The target is a phage protein of the HK97 gp10 family from Ruminococcus, possibly a single domain of it.

Target sequence: MKSVEIDVSKLAKQVADDLKEYSEETAKIVDGCIDEVADQCVEKLKTTSPRRTGKYAESWKAETVYAKSGNKRVIVRNKKYYYLTHLLEYGHAKKGGKGRVKAFVHIKPVEEYAQKALPELIETRLKK

Starting minibinder: MREFLEKLLEISREVLEEADEGPPLIPGKFVLYGGDPEDTLDVAVYYNGEDFSVVIKSGDELVVVTLDREEFERFIKALEKLLASQ

All structures and binding effects here are model predictions, and experiments might show something different.

## Gly35 and Glu71

How does the binder fare with G35A in a loop and E71D in its second helix? It ranks lower than the starting design, which remains the current lead. Gly35 grazes the target's Lys80 and Tyr81, while Glu71 forms a salt bridge with target Lys98. Alanine may restrict the loop, or the shorter aspartate may fall short of the lysine, but the variant has no reliable pose to check.

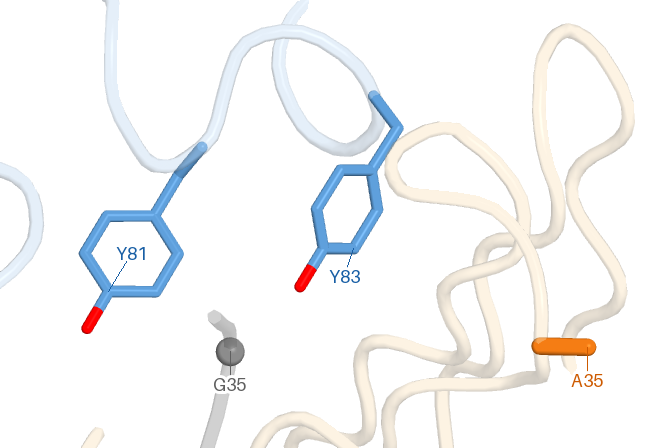
G35A overlaid on the earlier pose, with the old side chain gray, the new one orange and target Tyr81 and Tyr83 blue. These views use one predicted model apiece and draw its polar contacts as dashes; the text goes by what most predictions agree on, which may be fewer bonds.

## Glu18 and Leu25

What about E18M in the first helix and L25I in the first strand? The pair is predicted to weaken binding. Methionine rests against the target's Arg52 but cannot replace glutamate's salt bridge to it. Isoleucine loses leucine's faint contact with target Arg51 and Arg52. The missing charge is a plausible cause, though either swap could contribute.

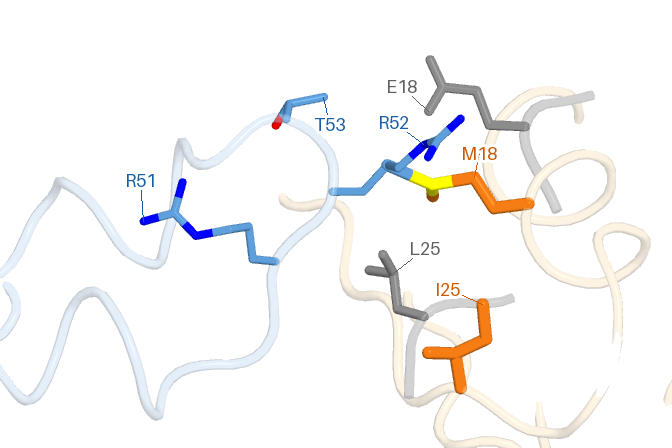
L25I and E18M with target Arg51, Arg52 and Thr53.

## Gly35 and Lys57

What happens with G35M and, in the third strand, K57E? This variant ranks far lower. In the current lead, Lys57 lies against the target's Met1, Tyr82 and Tyr83. Glutamate shortens that side chain and reverses its charge, while methionine adds bulk to the loop near target Lys80 and Tyr81. No dependable pose emerges to separate the effects.

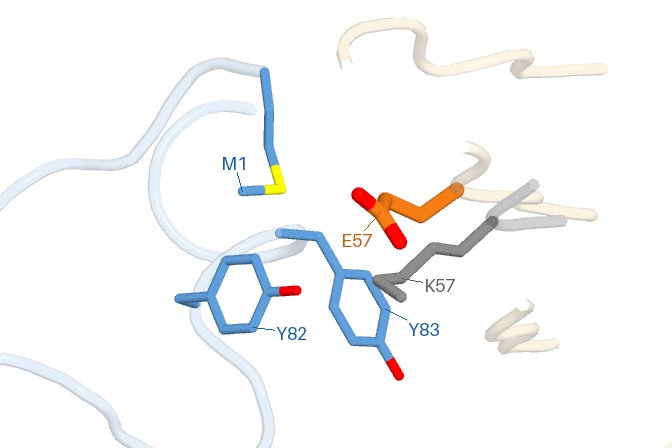
K57E with target Met1, Tyr82 and Tyr83.

## Val31 and Gly34

How do V31Q and G34Y affect the complex? They are predicted to destabilize it, leaving its geometry uncertain. Val31, in the binder's first strand, packs against target Arg52, and Gly34, in the following loop, brushes target Tyr81. Glutamine removes a compact nonpolar group and tyrosine restricts the loop's backbone, and either could matter.

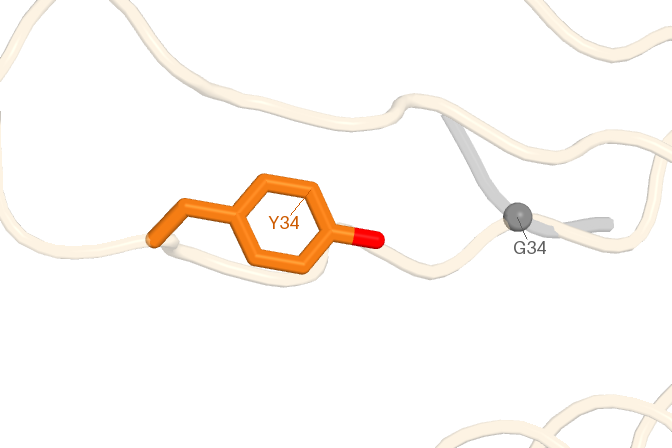
G34Y overlaid on the earlier pose, with no target residue near enough to draw.

## Lys57

What does K57G do alone? It is predicted to weaken binding sharply. Glycine has no side chain to offer the target's Met1, Tyr82 and Tyr83, and the model cannot place the binder with confidence. Lysine's long hydrocarbon stem and charged tip both suit aromatic rings, so the loss of that packing is a likely explanation, although glycine may also loosen the strand.

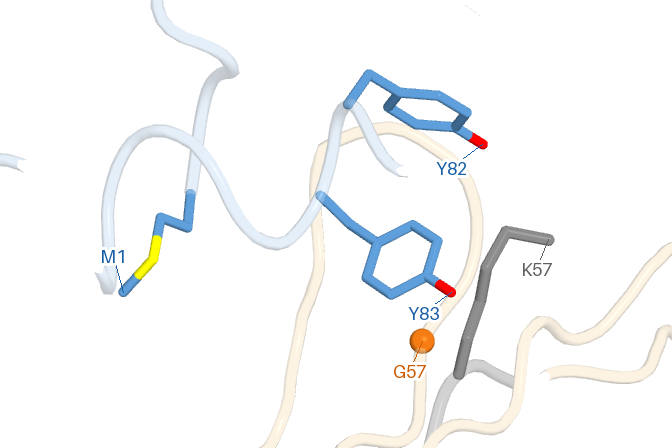
K57G with target Met1, Tyr82 and Tyr83.

## Ala44 and Val64

Where do A44I and V64T, in the second and fourth strands, leave the design? It ranks lower and has no clear pose. Ala44 makes no lasting target contact, whereas Val64 meets target Leu87. Isoleucine might crowd the interface, or threonine's hydroxyl might sit poorly against the leucine.

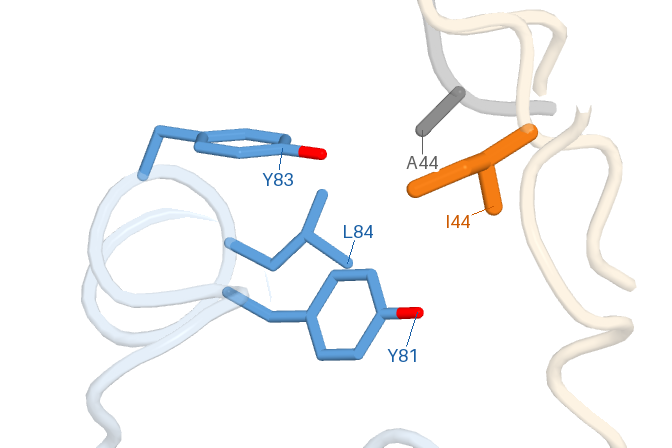
A44I with target Tyr81, Tyr83 and Leu84.

## Phe30 and Glu61

What follows from F30Q in the first strand and E61L in the fourth? Predicted binding weakens, and the binder shifts. Phe30 covers the target's nonpolar Pro50 and Leu88, but glutamine lies against target Tyr81 instead. Leu61 loses glutamate's marginal contact with target Met1, while binder Val64 gains one with target His92. Giving up the ring's hydrophobic packing may be the larger cost.

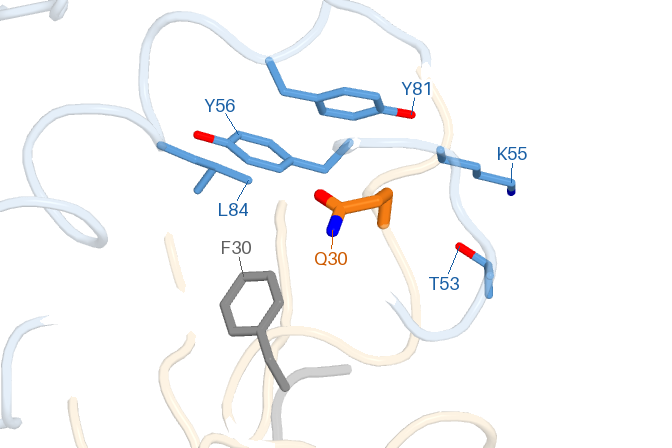
F30Q, with the old binder overlaid on the new pose, near target Thr53, Tyr56, Tyr81 and Leu84.

## Glu18 and Val55

How does E18D combine with V55Y in the third strand? The variant ranks higher and becomes the current lead, carrying both swaps forward. Aspartate keeps the salt bridge to target Arg52 and also packs against it. Val55 touches the target's Tyr83, Leu84 and Leu87; tyrosine gives up Tyr83, keeps both leucines, and reaches His92 with packing and a hydrogen bond.

Binder Val64 loses its packing with target Leu87. A ring with a polar tip seems well suited to leucines bordered by a histidine, though neither swap is tested alone.

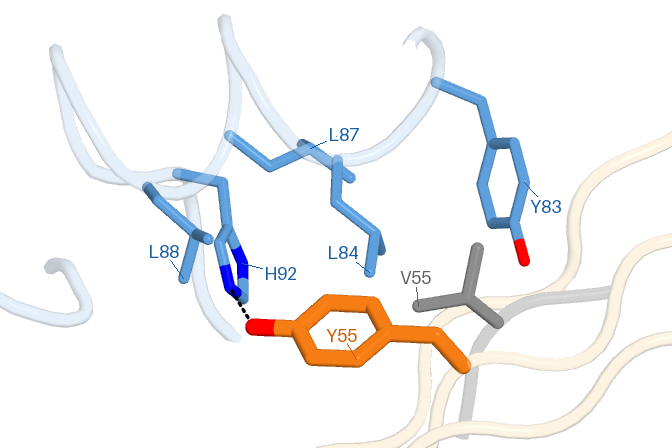
V55Y with target Tyr83, Leu84, Leu87, Leu88 and His92.

## Ser53 and Lys57

What is the effect of S53E and K57A, both in the third strand? They are predicted to destabilize the complex greatly, and no trustworthy pose remains. Ser53 only skims the target's His92 and Val101, so glutamate brings bulk and charge to their vicinity. Alanine removes most of the side chain that meets target Met1 and Tyr83, which echoes K57G.

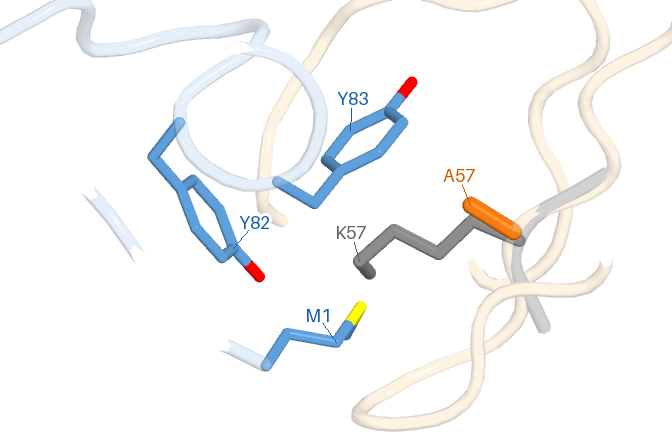
K57A overlaid on the earlier pose, with target Met1, Tyr82 and Tyr83.

## Leu32 and Tyr33

How do the neighboring loop swaps L32Y and Y33F fare? They rank far below the current lead. Binder Leu32 nestles among the target's Tyr56, Tyr81 and Leu84 and makes a backbone hydrogen bond to Thr53, which binder Tyr33 also touches. A tyrosine may be too large for the leucine's place, but with the pose unresolved, the hydroxyl lost at position 33 cannot be ruled out.

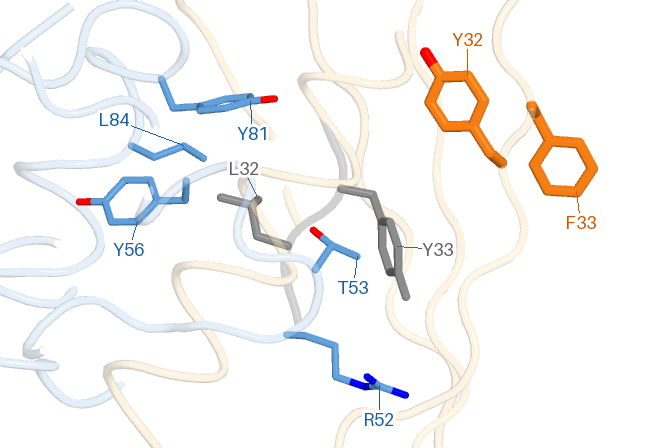
L32Y and Y33F overlaid on the earlier pose, with target Arg52, Thr53, Tyr56, Tyr81 and Leu84.

## Pro24 and Ile26

What do P24V and I26N do in the first strand? They are predicted to strengthen binding, and both pass into the current lead. Neither old residue holds a steady target contact, but both new ones lie against target Arg52. The pose shifts, and binder Leu25 now packs with target Pro50 and Tyr56 and forms a backbone-to-backbone hydrogen bond with Arg52.

In exchange, binder Asp18 and Val31 stop packing against Arg52, and Phe30 leaves Pro50. Replacing proline frees a backbone NH and favors an extended strand, which may help this segment pair with the target's loop, though asparagine could share the credit.

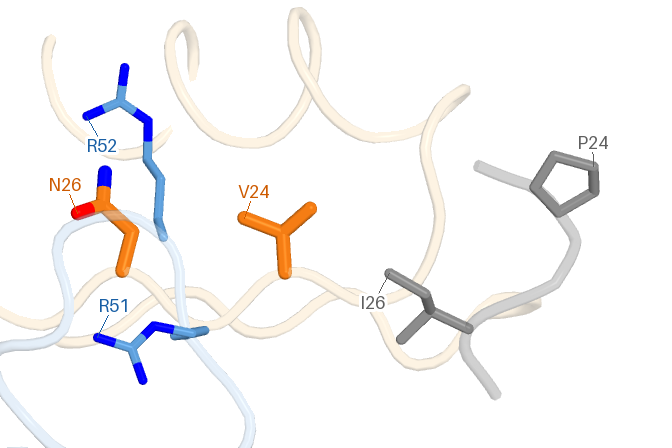
P24V and I26N, with the old binder overlaid on the new pose, beside target Arg51 and Arg52.

## Val24 and Lys57

What comes of V24Q with K57P? Predicted binding is much weaker. Glutamine keeps valine's contact with target Arg52, while proline touches target Tyr83 but loses Met1. Proline also tends to disrupt strands. Position 57 is the likelier source of the drop, given the other swaps there.

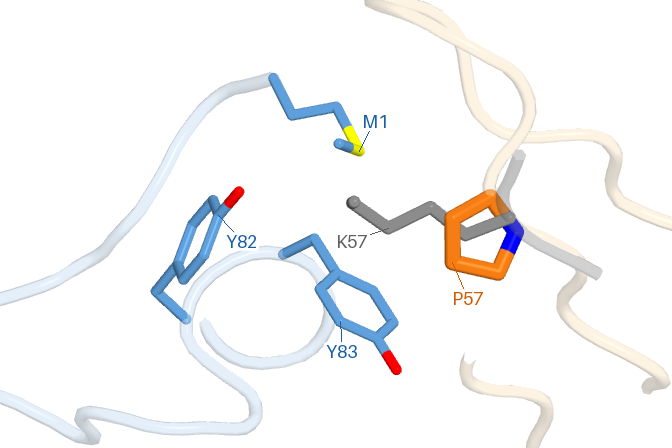
K57P with target Met1, Tyr82 and Tyr83.

## Asn26 and Asp51

How does the binder respond to N26Q and, in the third strand, D51Q? It ranks lower. Gln26 stays against target Arg52 and adds packing and hydrogen bonds with Thr53. Gln51, however, only rests on target Lys94, where aspartate forms a salt bridge. Binder Glu71 also loses its bridge to target Lys98, and binder Asn48 leaves target Val101. The new hydrogen bonds apparently do not make up for these losses.

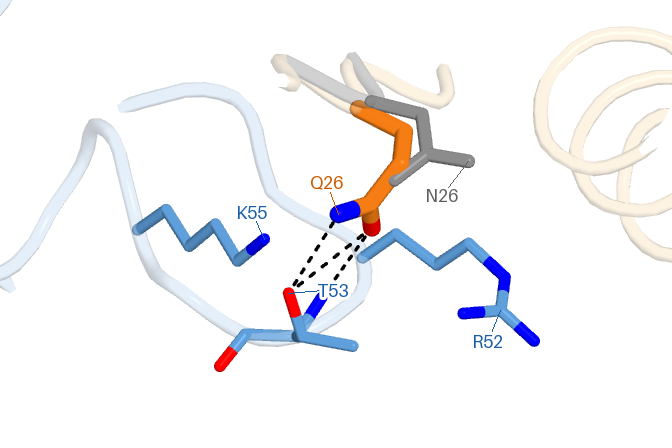
N26Q with target Arg52, Thr53 and Lys55.

## Asn26

What does N26K do by itself? It is predicted to destabilize the complex severely. Unlike asparagine, lysine makes no contact with target Arg52 and only grazes Thr53. Binder Glu14 and Asp18 both lose their salt bridges to Arg52, although binder Val24 and Tyr46 gain packing with target Arg51 and Pro50, respectively. A positive charge here probably repels the arginine and upsets its pairing with the acidic helix.

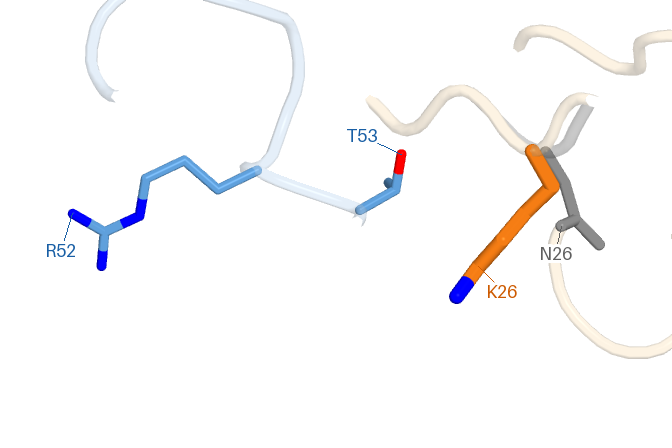
N26K with target Arg52 and Thr53.

## Ala44 and Tyr55

Where do A44R and Y55H rank? They fall far below the current lead, without a convincing pose. Binder Ala44 now just reaches target Leu84, a nonpolar setting for a large charged arginine. Histidine is shorter and more polar than Tyr55, so it may cover target Leu84 and Leu87 less well and miss the hydrogen bond to His92.

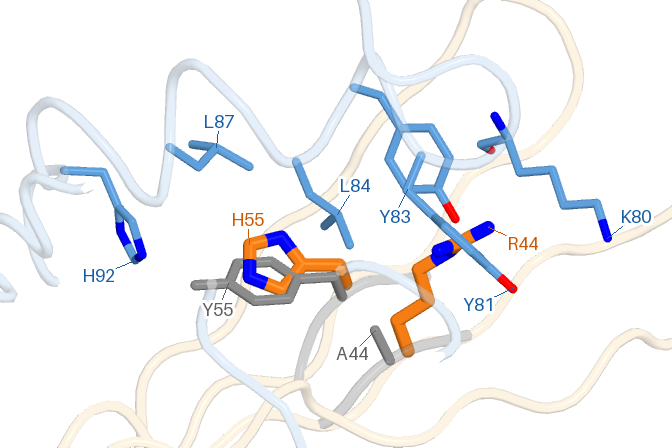
Y55H and A44R overlaid on the earlier pose, with target Tyr81, Tyr83, Leu84, Leu87 and His92.

## Leu25 and Val64

What changes with L25A and V64I? Binding is predicted to weaken greatly. Alanine still touches target Pro50 and Tyr56, but Leu25's backbone hydrogen bonds with target Arg51 and Arg52 disappear. Binder Glu14 and Asn26 also lose Arg52, despite new contacts from Asn26 to target Thr53 and from binder Pro27 to target Tyr56 and Leu84.

Ile64 packs against target His92, which valine only brushes. The pattern suggests that leucine's bulk holds the strand in position for backbone pairing, though the swaps are not separated.

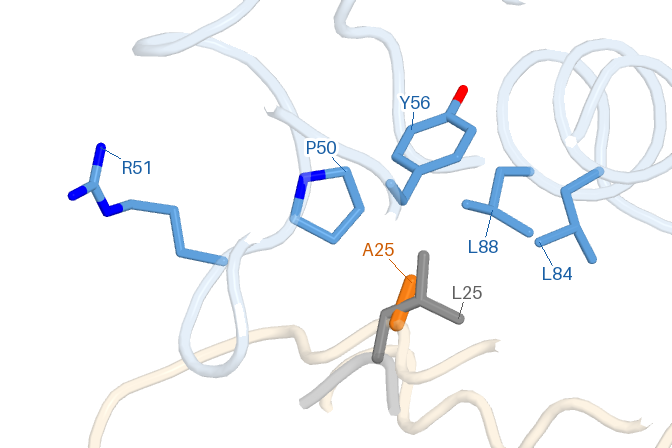
L25A with target Pro50, Arg51, Tyr56, Leu84 and Leu88.

## Ser53 and Asp60

How does S53H fare alongside the loop swap D60L? The variant ranks much lower. Histidine packs against target Val101 more fully than serine does, but binder Asn48 loses Val101 and binder Tyr55 loses its packing with target His92. Leucine, like aspartate, hardly reaches target Met1. A larger residue at position 53 may displace useful neighbors, which would also fit S53E.

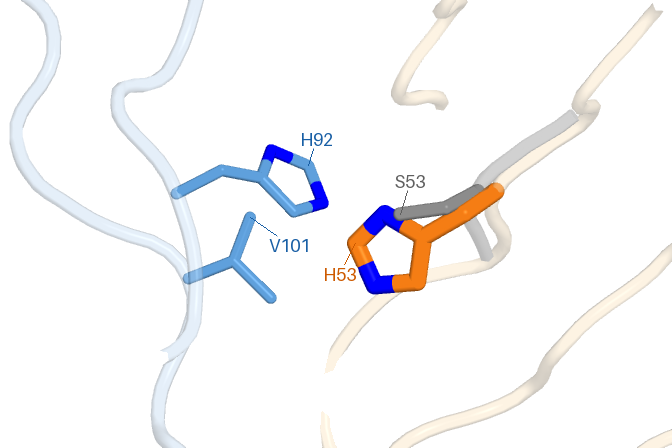
S53H with target His92 and Val101.

## Asn48

What does N48Q do in the second strand? It is predicted to stabilize the complex and becomes the current lead. Glutamine keeps asparagine's packing with target Val101 and Lys102 and adds a hydrogen bond to the backbone of Ala103. Binder Asp51 also gains packing with target Lys94 and Val101. The extra methylene presumably brings the amide within reach of that backbone.

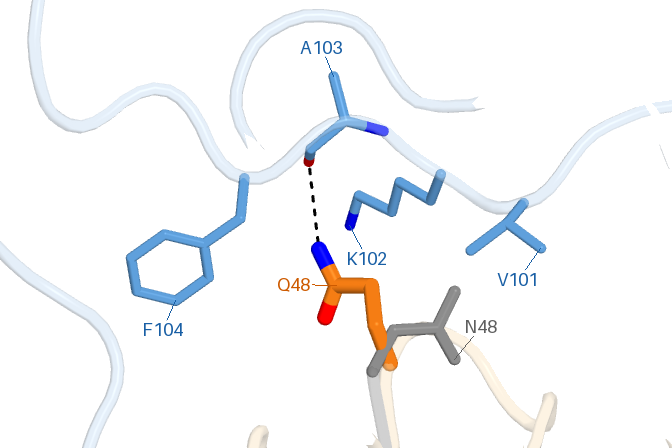
N48Q with target Val101, Lys102, Ala103 and Phe104.

## What the predictions favor

The best design carries E18D, P24V, I26N, N48Q and V55Y. It ranks far higher than the start, and its interface is predicted with confidence.

Final minibinder: MREFLEKLLEISREVLEDADEGPVLNPGKFVLYGGDPEDTLDVAVYYQGEDFSVYIKSGDELVVVTLDREEFERFIKALEKLLASQ

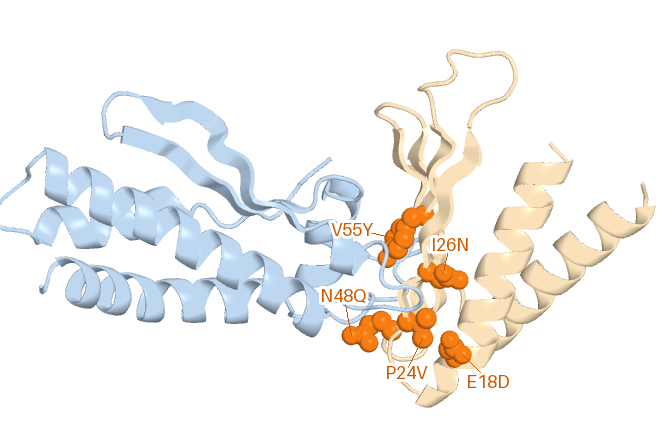
The final complex, with the target pale blue, the binder pale orange and side chains that differ from the start as orange spheres.

Around the target's Arg52, the predictions favor acidic residues at binder positions 14 and 18, with valine at 24 and neutral asparagine at 26. Between those two, Leu25 packs against target Pro50 and Tyr56 and pairs its backbone with the target's loop.

The target's Leu84, Leu87 and Leu88 suit aromatic partners, supplied by binder Tyr46 and Tyr55, the latter also hydrogen-bonding to target His92. Target Met1 and Tyr83 are met by binder Leu62 and the long side chain of Lys57, and every variant replacing that lysine ranks far lower. Along the target's loop from Lys94 to Ala103, the predictions favor binder Asp51 and Glu71 opposite Lys94 and Lys98, and glutamine at 48 to reach the backbone.

The clearest things to avoid, each shown by a single swap, are stripping the side chain from binder position 57 and putting lysine at 26. Paired swaps argue more tentatively against shrinking Leu25 or Tyr55, removing the acids at 18 and 51, or adding bulk at 32, 34, 35, 44 and 53.